Interviewer: How does a helical binder cover a surface where greasy side chains lie among lysines and acids, without burying a charge unpaired? That is the problem posed by archaeal ribonuclease P protein component 2.

The target sequence: MKPMLPTLKEKKRYIVFEIISDEKISSILAKKTISDDCLKFLGELGVSRSGLMIISDQFKDNIGIVKANNKYVDEVKTALSLIKKIDNKKVIVNTIGVSGTLKKAKIKFIEKMEAK

The starting minibinder, 73 residues long: SDEDEEILQREIVRMRRLLVEYISEFRELVRNSSGKDRRLYARTIIQHMNDFRALRRSLKRRRRELRARRAQQ

Backbone model:
Amino acid sequence: MKPMLPTLKEKKRYIVFEIISDEKISSILAKKTISDDCLKFLGELGVSRSGLMIISDQFKDNIGIVKANNKYVDEVKTALSLIKKIDNKKVIVNTIGVSGTLKKAKIKFIEKMEAK
Amino acid sequence: SDEDEEILQREIVRMRRLLVEYISEFRELVRNSSGKDRRLYARTIIQHMNDFRALRRSLKRRRRELRARRAQQ
Repeated sequence: MKPMLPTLKEKKRYIVFEIISDEKISSILAKKTISDDCLKFLGELGVSRSGLMIISDQFKDNIGIVKANNKYVDEVKTALSLIKKIDNKKVIVNTIGVSGTLKKAKIKFIEKMEAK
Repeated sequence: SDEDEEILQREIVRMRRLLVEYISEFRELVRNSSGKDRRLYARTIIQHMNDFRALRRSLKRRRRELRARRAQQ
């Protein structure tokens, strides 16, 4: 198979999500729950292969961003969709958009935050 | 490899089960809601169903590709 060539580098995607809830969810609780539930759905190997990374400093007003390998975007979106509770509070998590760069993801993040 | 195909097949079966469970749970949620909450939940289930279908298609595509590579060897 291919050696370590640049074309084997996995492309990253940025998934902008919102947490629909009656309450504002803290960044710490959101990060913990997303990490735990994604681990349950993907398994340890799946989390590693997905390159899942929660962009903690881009979480405000229940809107956030996660980073993942492009091949695992659908798995990560599904894992987010399956989240039902954060700290025993009922929530719904929706994907707002998926971008190829953090810059574009931040634009979607700001647009959603301002529309609230 | 056989191990990679086995993992992928397990994920396809698991996704089918999760989709069935999800649909059942969200039908209950929609049935027991009203007003703005009902509209939100109906829109949400449509989006989540689209996400689940996209994942299912992606997994089946990966399985087809893996099988094709093995058939060439």

Designer: It approaches the site with two helices. Every structure and effect on binding discussed here is a computer prediction, with no laboratory measurement behind it.

Interviewer: The first trial makes E25->A in helix 1 and R62->Q in helix 2. E25 forms a salt bridge with target K84, while R62 pairs with target E75 and hydrogen-bonds to the K71 backbone. Does the binder hold on any differently?

Designer: Yes, its predicted hold is far weaker, and no reliable placement emerges. Losing the charge pairs is the likely cause, though their separate contributions are unknown.

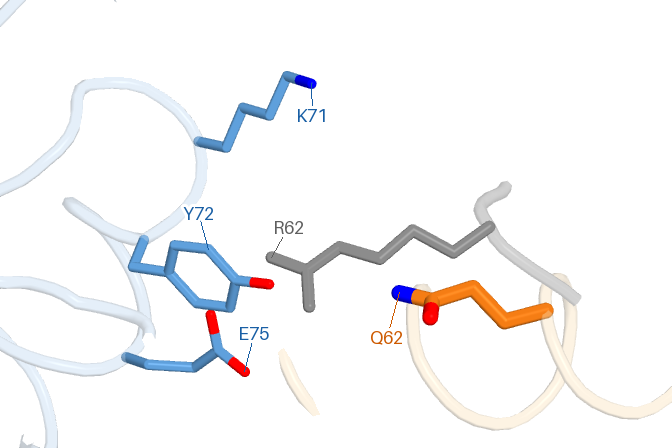
R62->Q is shown near target K71, Y72 and E75, with the old side chain gray, the new one orange and target residues blue. Each close-up shows one of several predicted models, with close polar atoms joined by dashes; the description keeps to bonds found in a majority of the models.

Interviewer: Next come R14->L and L55->M. R14 lies against target F41 and bonds to the K40 and F41 backbone; L55 touches target F41, D74, E75 and T78. What is the consequence for binding?

Designer: Reduced binding is predicted. L14 only grazes F41, and both M55 and binder M15 lose contact with it. A looser grip around that aromatic ring plausibly explains the drop.

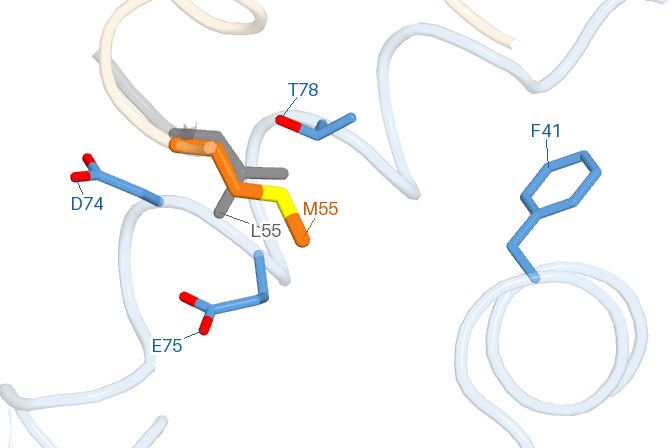
L55->M is shown with target F41, D74, E75 and T78.

Interviewer: Now R14->T, L18->V, H48->L and F52->I. R14 and L18 meet target F41, H48 touches target S81 and bonds to the V93 backbone, and F52 covers target T78, S81 and L82. What's the verdict?

Designer: Neutral, with predicted binding about the same. T14 and I52 make little contact, V18 keeps F41, and L48 meets S81 and L82. The binder shifts, bringing its L19 onto target F41 and L82, which may compensate. The starting design remains the running best.

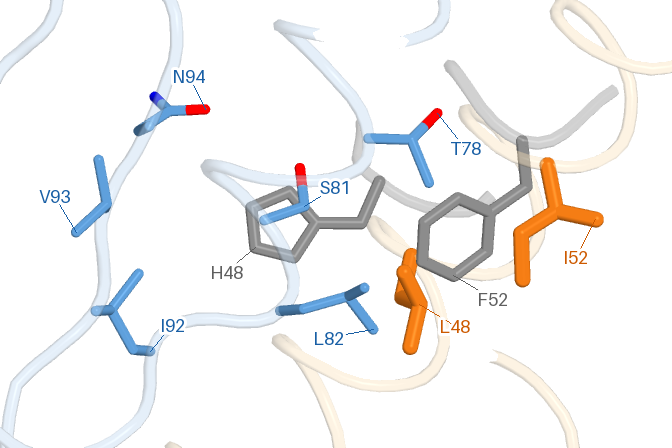
H48->L and F52->I appear with target T78, S81, L82 and V93.

Interviewer: Take Y22->I with E25->Q. Y22 brushes target S81 and L82, and E25 has its bridge to K84. Better, worse or a tie?

Designer: Far worse in the prediction, with no dependable bound arrangement. Glutamine has roughly glutamate's size without its charge, so the bridge may matter, but the tyrosine substitution could also contribute.

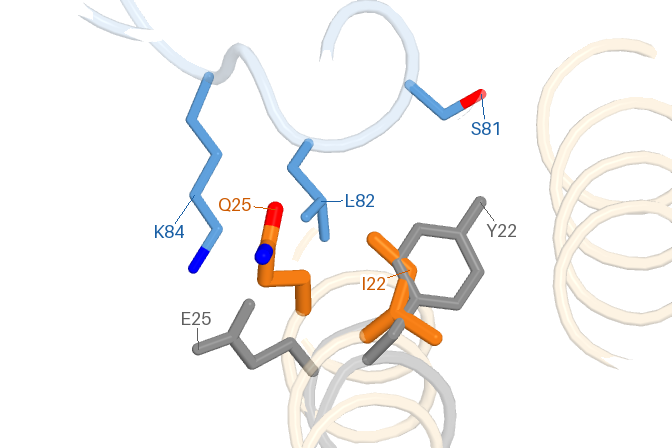
E25->Q and Y22->I are laid onto the earlier pose beside target S81, L82 and K84.

Interviewer: D51->N comes alone, in helix 2, where the aspartate forms a salt bridge with target K77. Is complex formation favoured or disfavoured?

Designer: Favoured, as modelled, and this becomes the running best. N51 rests against K77, hydrogen-bonds to target S81 and makes a backbone hydrogen bond with target T78. An amide can both donate and accept hydrogen bonds and is cheaper to bury than a carboxylate, which probably suits this spot.

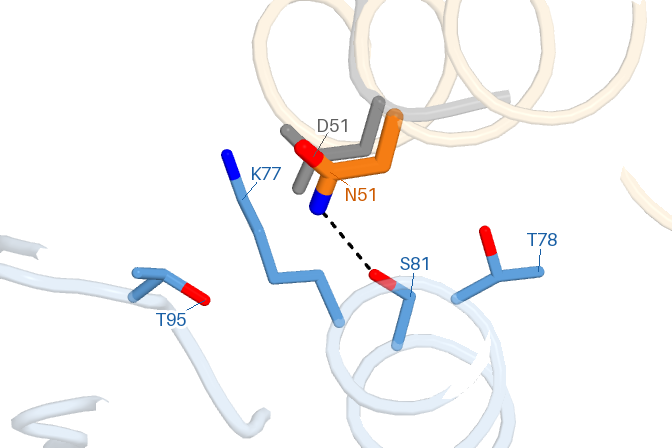
D51->N is shown among target K77, T78, S81 and T95.

Interviewer: On that design, M15 touches target F41, and L40 touches target I20 in a strand. Is binding better after M15->Y and L40->E, or not?

Designer: No, it's predicted to be worse. Y15 meets target T78 instead, and E40 scarcely reaches I20. A charge is probably a poor partner for isoleucine, although the bulky tyrosine may share the blame.

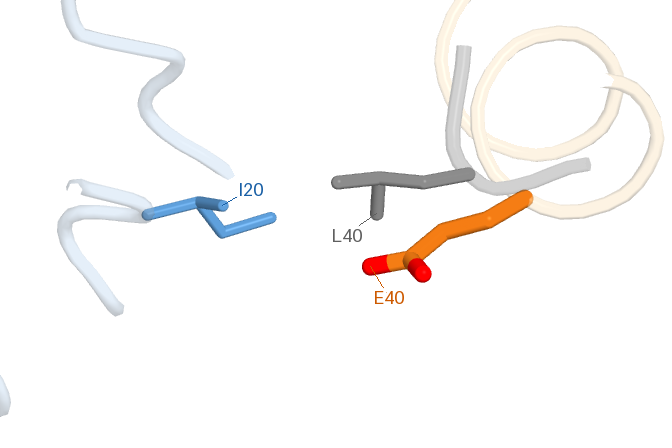
L40->E is shown beside target I20.

Interviewer: Suppose we swap in Y41->W and R62->D. Binder Y41 rests on target I92, and R62 holds target K71 and E75. Does the grip change?

Designer: Yes, the computed grip is far weaker. W41 keeps I92, but D62 pairs with target K2 in place of the old partners. A short acid would be expected to repel E75, making it the likelier culprit.

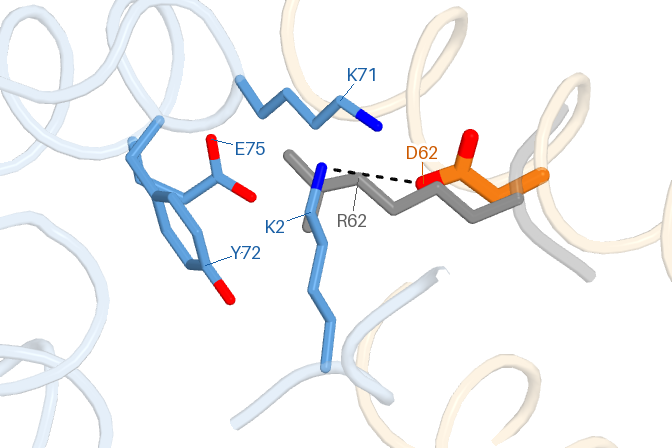
R62->D appears with target K2, K71, Y72 and E75.

Interviewer: Then H48->F and F52->H. Here H48 touches target S81 and bonds to N94 and the V93 backbone, while F52 covers target T78 and L82. Summarise the effect.

Designer: Greatly reduced predicted binding. The binder moves, F48 meets L82, and H52 finds no lasting partner. The exchange seems to remove hydrogen bonding beside the strand while putting a polar ring where a greasy one fits.

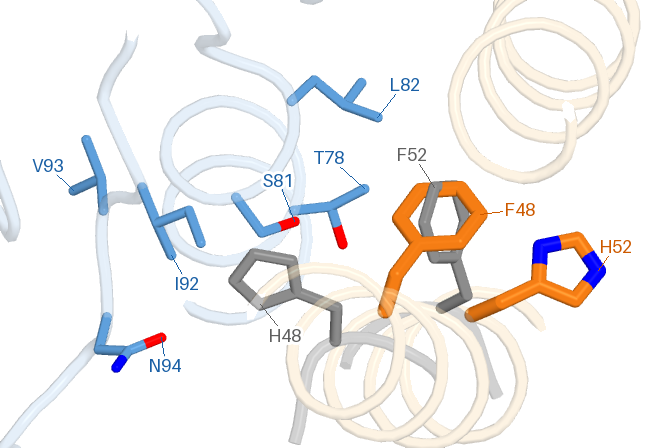
H48->F and F52->H appear with target T78, S81, L82, V93 and N94.

Interviewer: What's the verdict on I12->T, M15->L, S34->G and N50->S? M15 touches target F41. The others, in helix 1, the loop and helix 2, have no persistent target contact.

Designer: Strongly favourable in the prediction, and all four carry forward. L15 lightly touches target F41 and T78, the other three still lack steady partners, and binder E25 now also nestles against K84. These contacts don't explain so large a gain, and no single substitution can claim it.

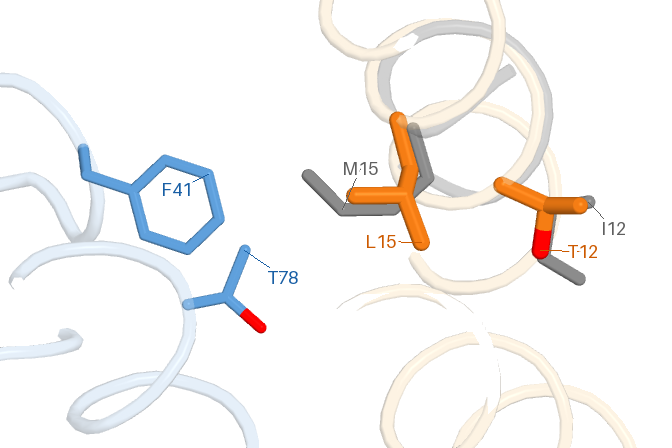
M15->L and I12->T are shown with target F41 and T78.

Interviewer: E25->D shortens that partner of K84, and A54->P replaces a helix 2 residue that grazes target D74. How would you tag the pair: better, worse or tie?

Designer: Worse, by a large predicted margin, with no trustworthy pose. Aspartate may fall short of the lysine, and proline, lacking a backbone NH, may distort the helix.

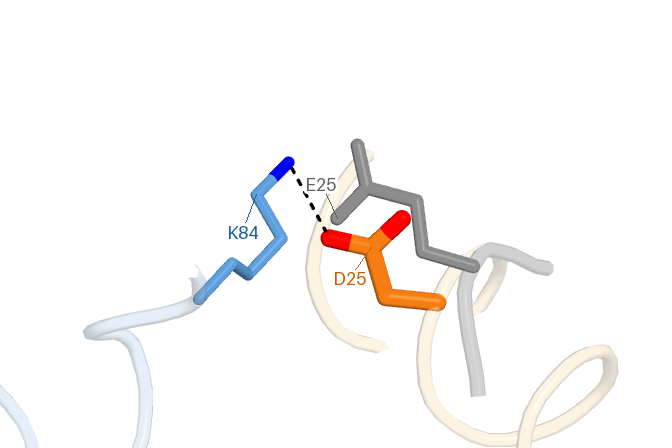
E25->D is shown beside target K84.

Interviewer: A54->P now comes with L55->I. A54 skims target D74, and L55 sits against target F41, D74, E75 and T78. Does this favour or disfavour the complex?

Designer: It is strongly disfavoured, as computed. P54 presses on D74, and I55 keeps its neighbours except F41. Binder R14 and L18 also lose their packing on F41, and R62 loses its salt bridge. Such scattered losses suggest a disturbed helix, though branched isoleucine could add to proline's effect.

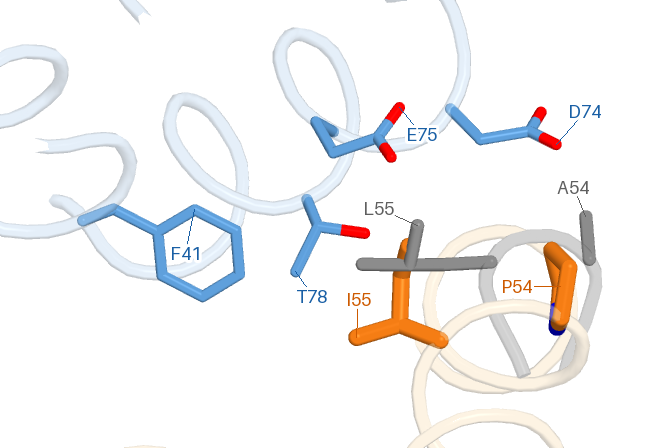
L55->I and A54->P appear with target F41, D74, E75 and T78.

Interviewer: Consider R14->L with N51->D. R14 touches target F41 and bonds to its backbone; N51 engages target K77, T78 and S81. Is binding better or not?

Designer: No, the prediction is worse. L14 still touches F41 and D51 regains the K77 bridge, but those hydrogen bonds go. That fits the earlier preference for asparagine. New bridges from binder E3 and D4 to target R49 apparently don't make up the difference.

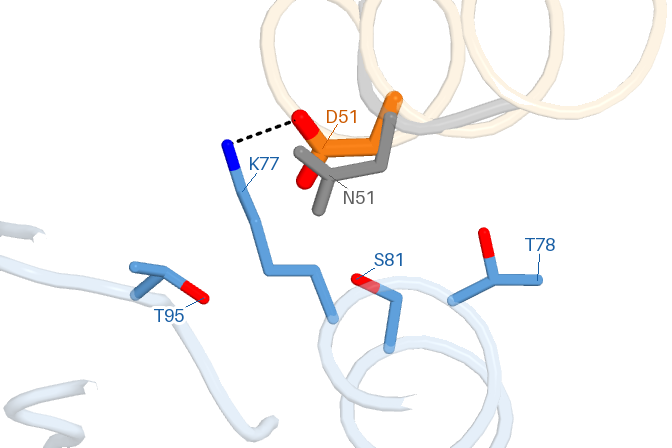
N51->D is shown among target K77, T78, S81 and T95.

Interviewer: If H48->F goes in alone, replacing the histidine that meets target S81, V93 and N94, does the binder hold on differently?

Designer: Yes, it loses much of its predicted hold and has no convincing placement. Phenylalanine cannot make histidine's side-chain hydrogen bonds. Since leucine is tolerated here in the earlier combination, the larger ring's shape may matter too.

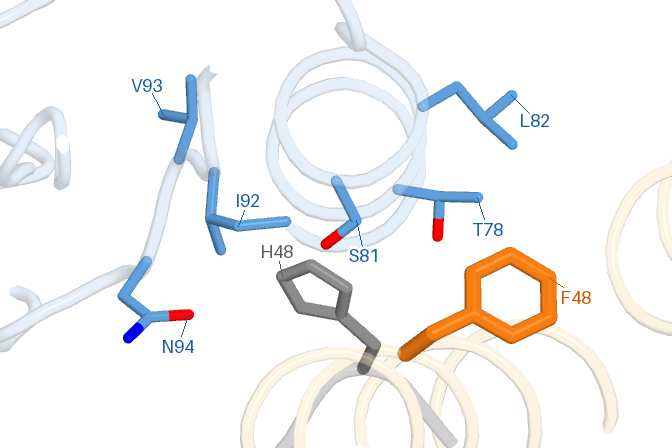
H48->F appears with target T78, S81, L82, I92, V93 and N94.

Interviewer: Sum up E11->T with S58->L. E11 in helix 1 has no stable contact, and S58 in helix 2 just reaches target D74.

Designer: Enhanced binding is predicted, and both join the running best. T11 settles on target F41, while L58 brushes target K71, D74 and E75. Binder E3 and D4 pair with target R49, though R14 loses its bond to the F41 backbone. Less polar side chains may fit these margins better, but neither substitution is isolated.

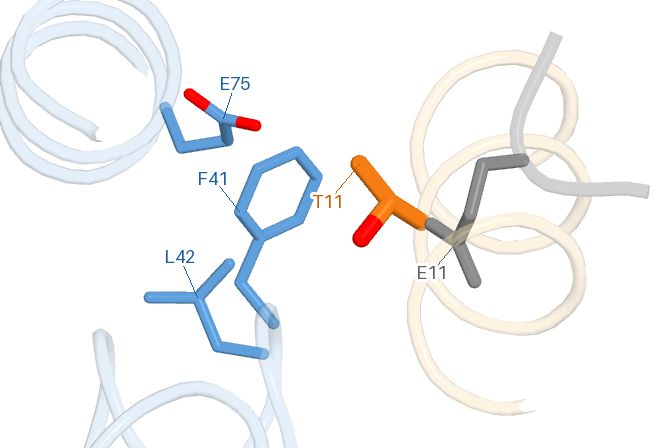
E11->T is shown with target F41, L42 and E75.

Interviewer: On this updated design, H48 still touches target S81 and bonds to V93 and N94. What's the verdict on H48->F here?

Designer: Very unfavourable, with far weaker predicted binding and an unresolved pose. The changes elsewhere apparently do nothing to accommodate phenylalanine.

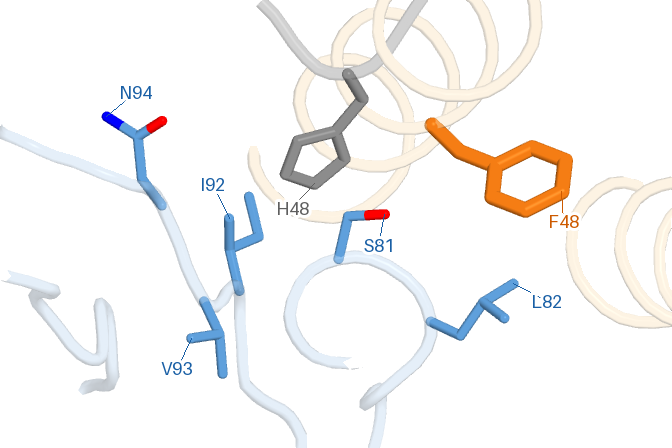
H48->F is shown near target S81, L82, I92, V93 and N94.

Interviewer: R62->W alone replaces the arginine that bonds to the target's K71 backbone and pairs with E75. Better, worse or tie?

Designer: Far worse, as modelled, and the binder's position becomes uncertain. This isolates position 62. Tryptophan, glutamine and aspartate all lack arginine's positive charge on a long arm, which is probably what the site needs.

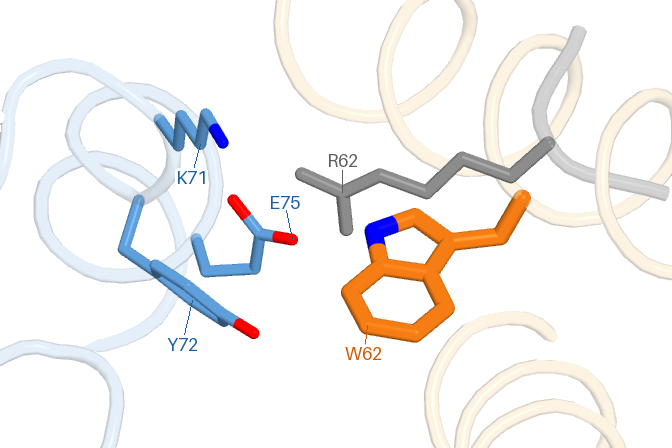
R62->W is laid onto the earlier pose beside target K71, Y72 and E75.

Interviewer: In helix 1, E3 touches target L45 and pairs with R49, and E21 pairs with target K84. Is complex formation favoured or disfavoured by E3->S and E21->W?

Designer: Heavily disfavoured in the prediction, with no pose firm enough to read. Removing acids that face positive residues is a plausible cause, as is tryptophan's bulk.

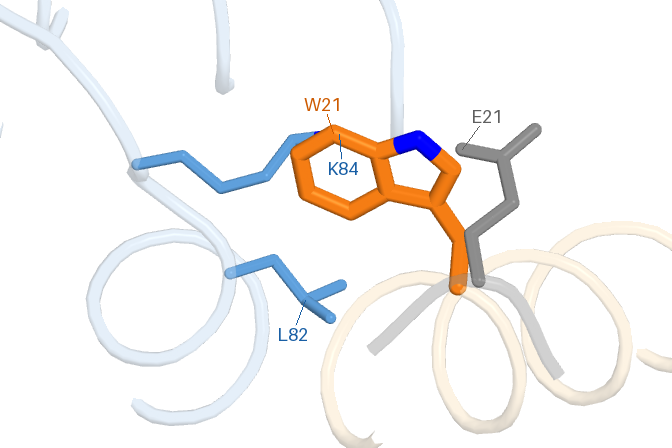
E21->W is laid onto the earlier pose beside target L82 and K84.

Interviewer: Binder Y22 now rests on target L82, while binder M49 has no regular partner on the target. Is binding better after Y22->A and M49->K?

Designer: Better, yes, by prediction, and both are kept. A22 hardly touches L82, and K49 makes no steady contact. The binder shifts so that its D4 and L8 meet target L45 and its E5 pairs with target R49, as E3 lets go of both. Removing the ring may allow this reseating, though the lysine could contribute.

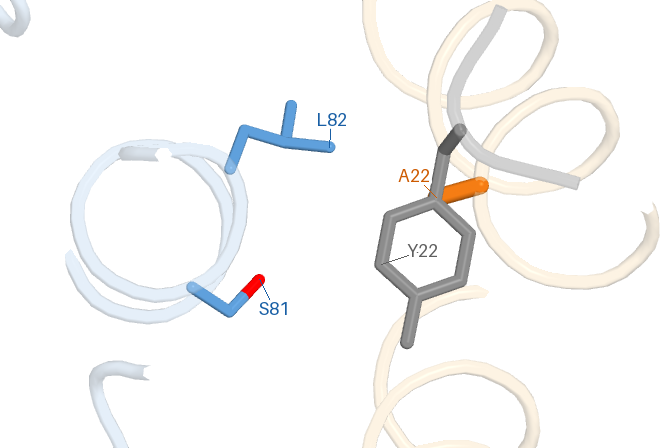
Y22->A is shown with target S81 and L82.

Interviewer: D4 touches target L45 and pairs with R49; Q47 touches target N94 and bonds to the T95 backbone. With D4->Y and Q47->K, is the hold any different?

Designer: Not really; it's predicted to be about the same, so the running best stands. Y4 lies against L45 and R49, K47 keeps the T95 bond, and binder T12 gains a hydrogen bond to target E75. The new contacts may offset the lost bridge.

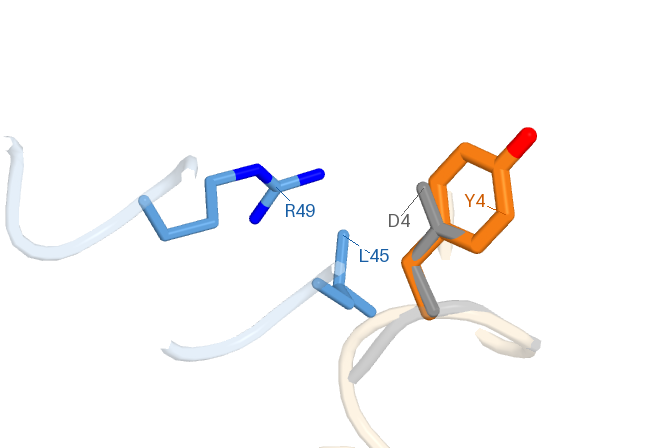
D4->Y is shown with target L45 and R49.

Interviewer: Which design is best overall?

Designer: The one carrying E11->T, I12->T, M15->L, Y22->A, S34->G, M49->K, N50->S, D51->N and S58->L. It is predicted to bind far better than the start, with a confidently modelled interface.

Its sequence: SDEDEEILQRTTVRLRRLLVEAISEFRELVRNSGGKDRRLYARTIIQHKSNFRALRRLLKRRRRELRARRAQQ

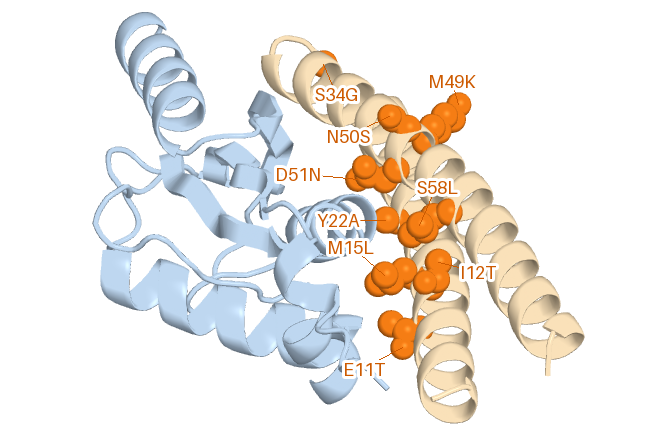
The whole final complex shows the target in pale blue and the binder in pale orange, with side chains that differ from the start as orange spheres.

Interviewer: So what does this target want from a binder?

Designer: The predictions favour a nonpolar centre bordered by matched charges. Binder L15, L18, L19 and L55 cover the helical patch around target F41, T78 and L82. Binder F26, L40 and Y41 meet target I92, and binder I7 and L8 meet target L45.

Around these, they favour arginine at 62 for target E75 and the K71 backbone, and probably glutamate at 25 for target K84, although that position never changes alone. Binder R14 bonds to the target's K40 and F41 backbone, and D4 and E5 pair with target R49, but R14 and D4 are each replaceable in some combination. Single substitutions support asparagine over aspartate at 51 and histidine over phenylalanine at 48, even though their earlier hydrogen bonds aren't evident in the final pose.

The clearest things to avoid are phenylalanine at 48 and tryptophan at 62. With less certainty, because the substitutions come in pairs, the predictions also argue against proline at 54, an acid at 40, and shortening or neutralising the glutamate at 25.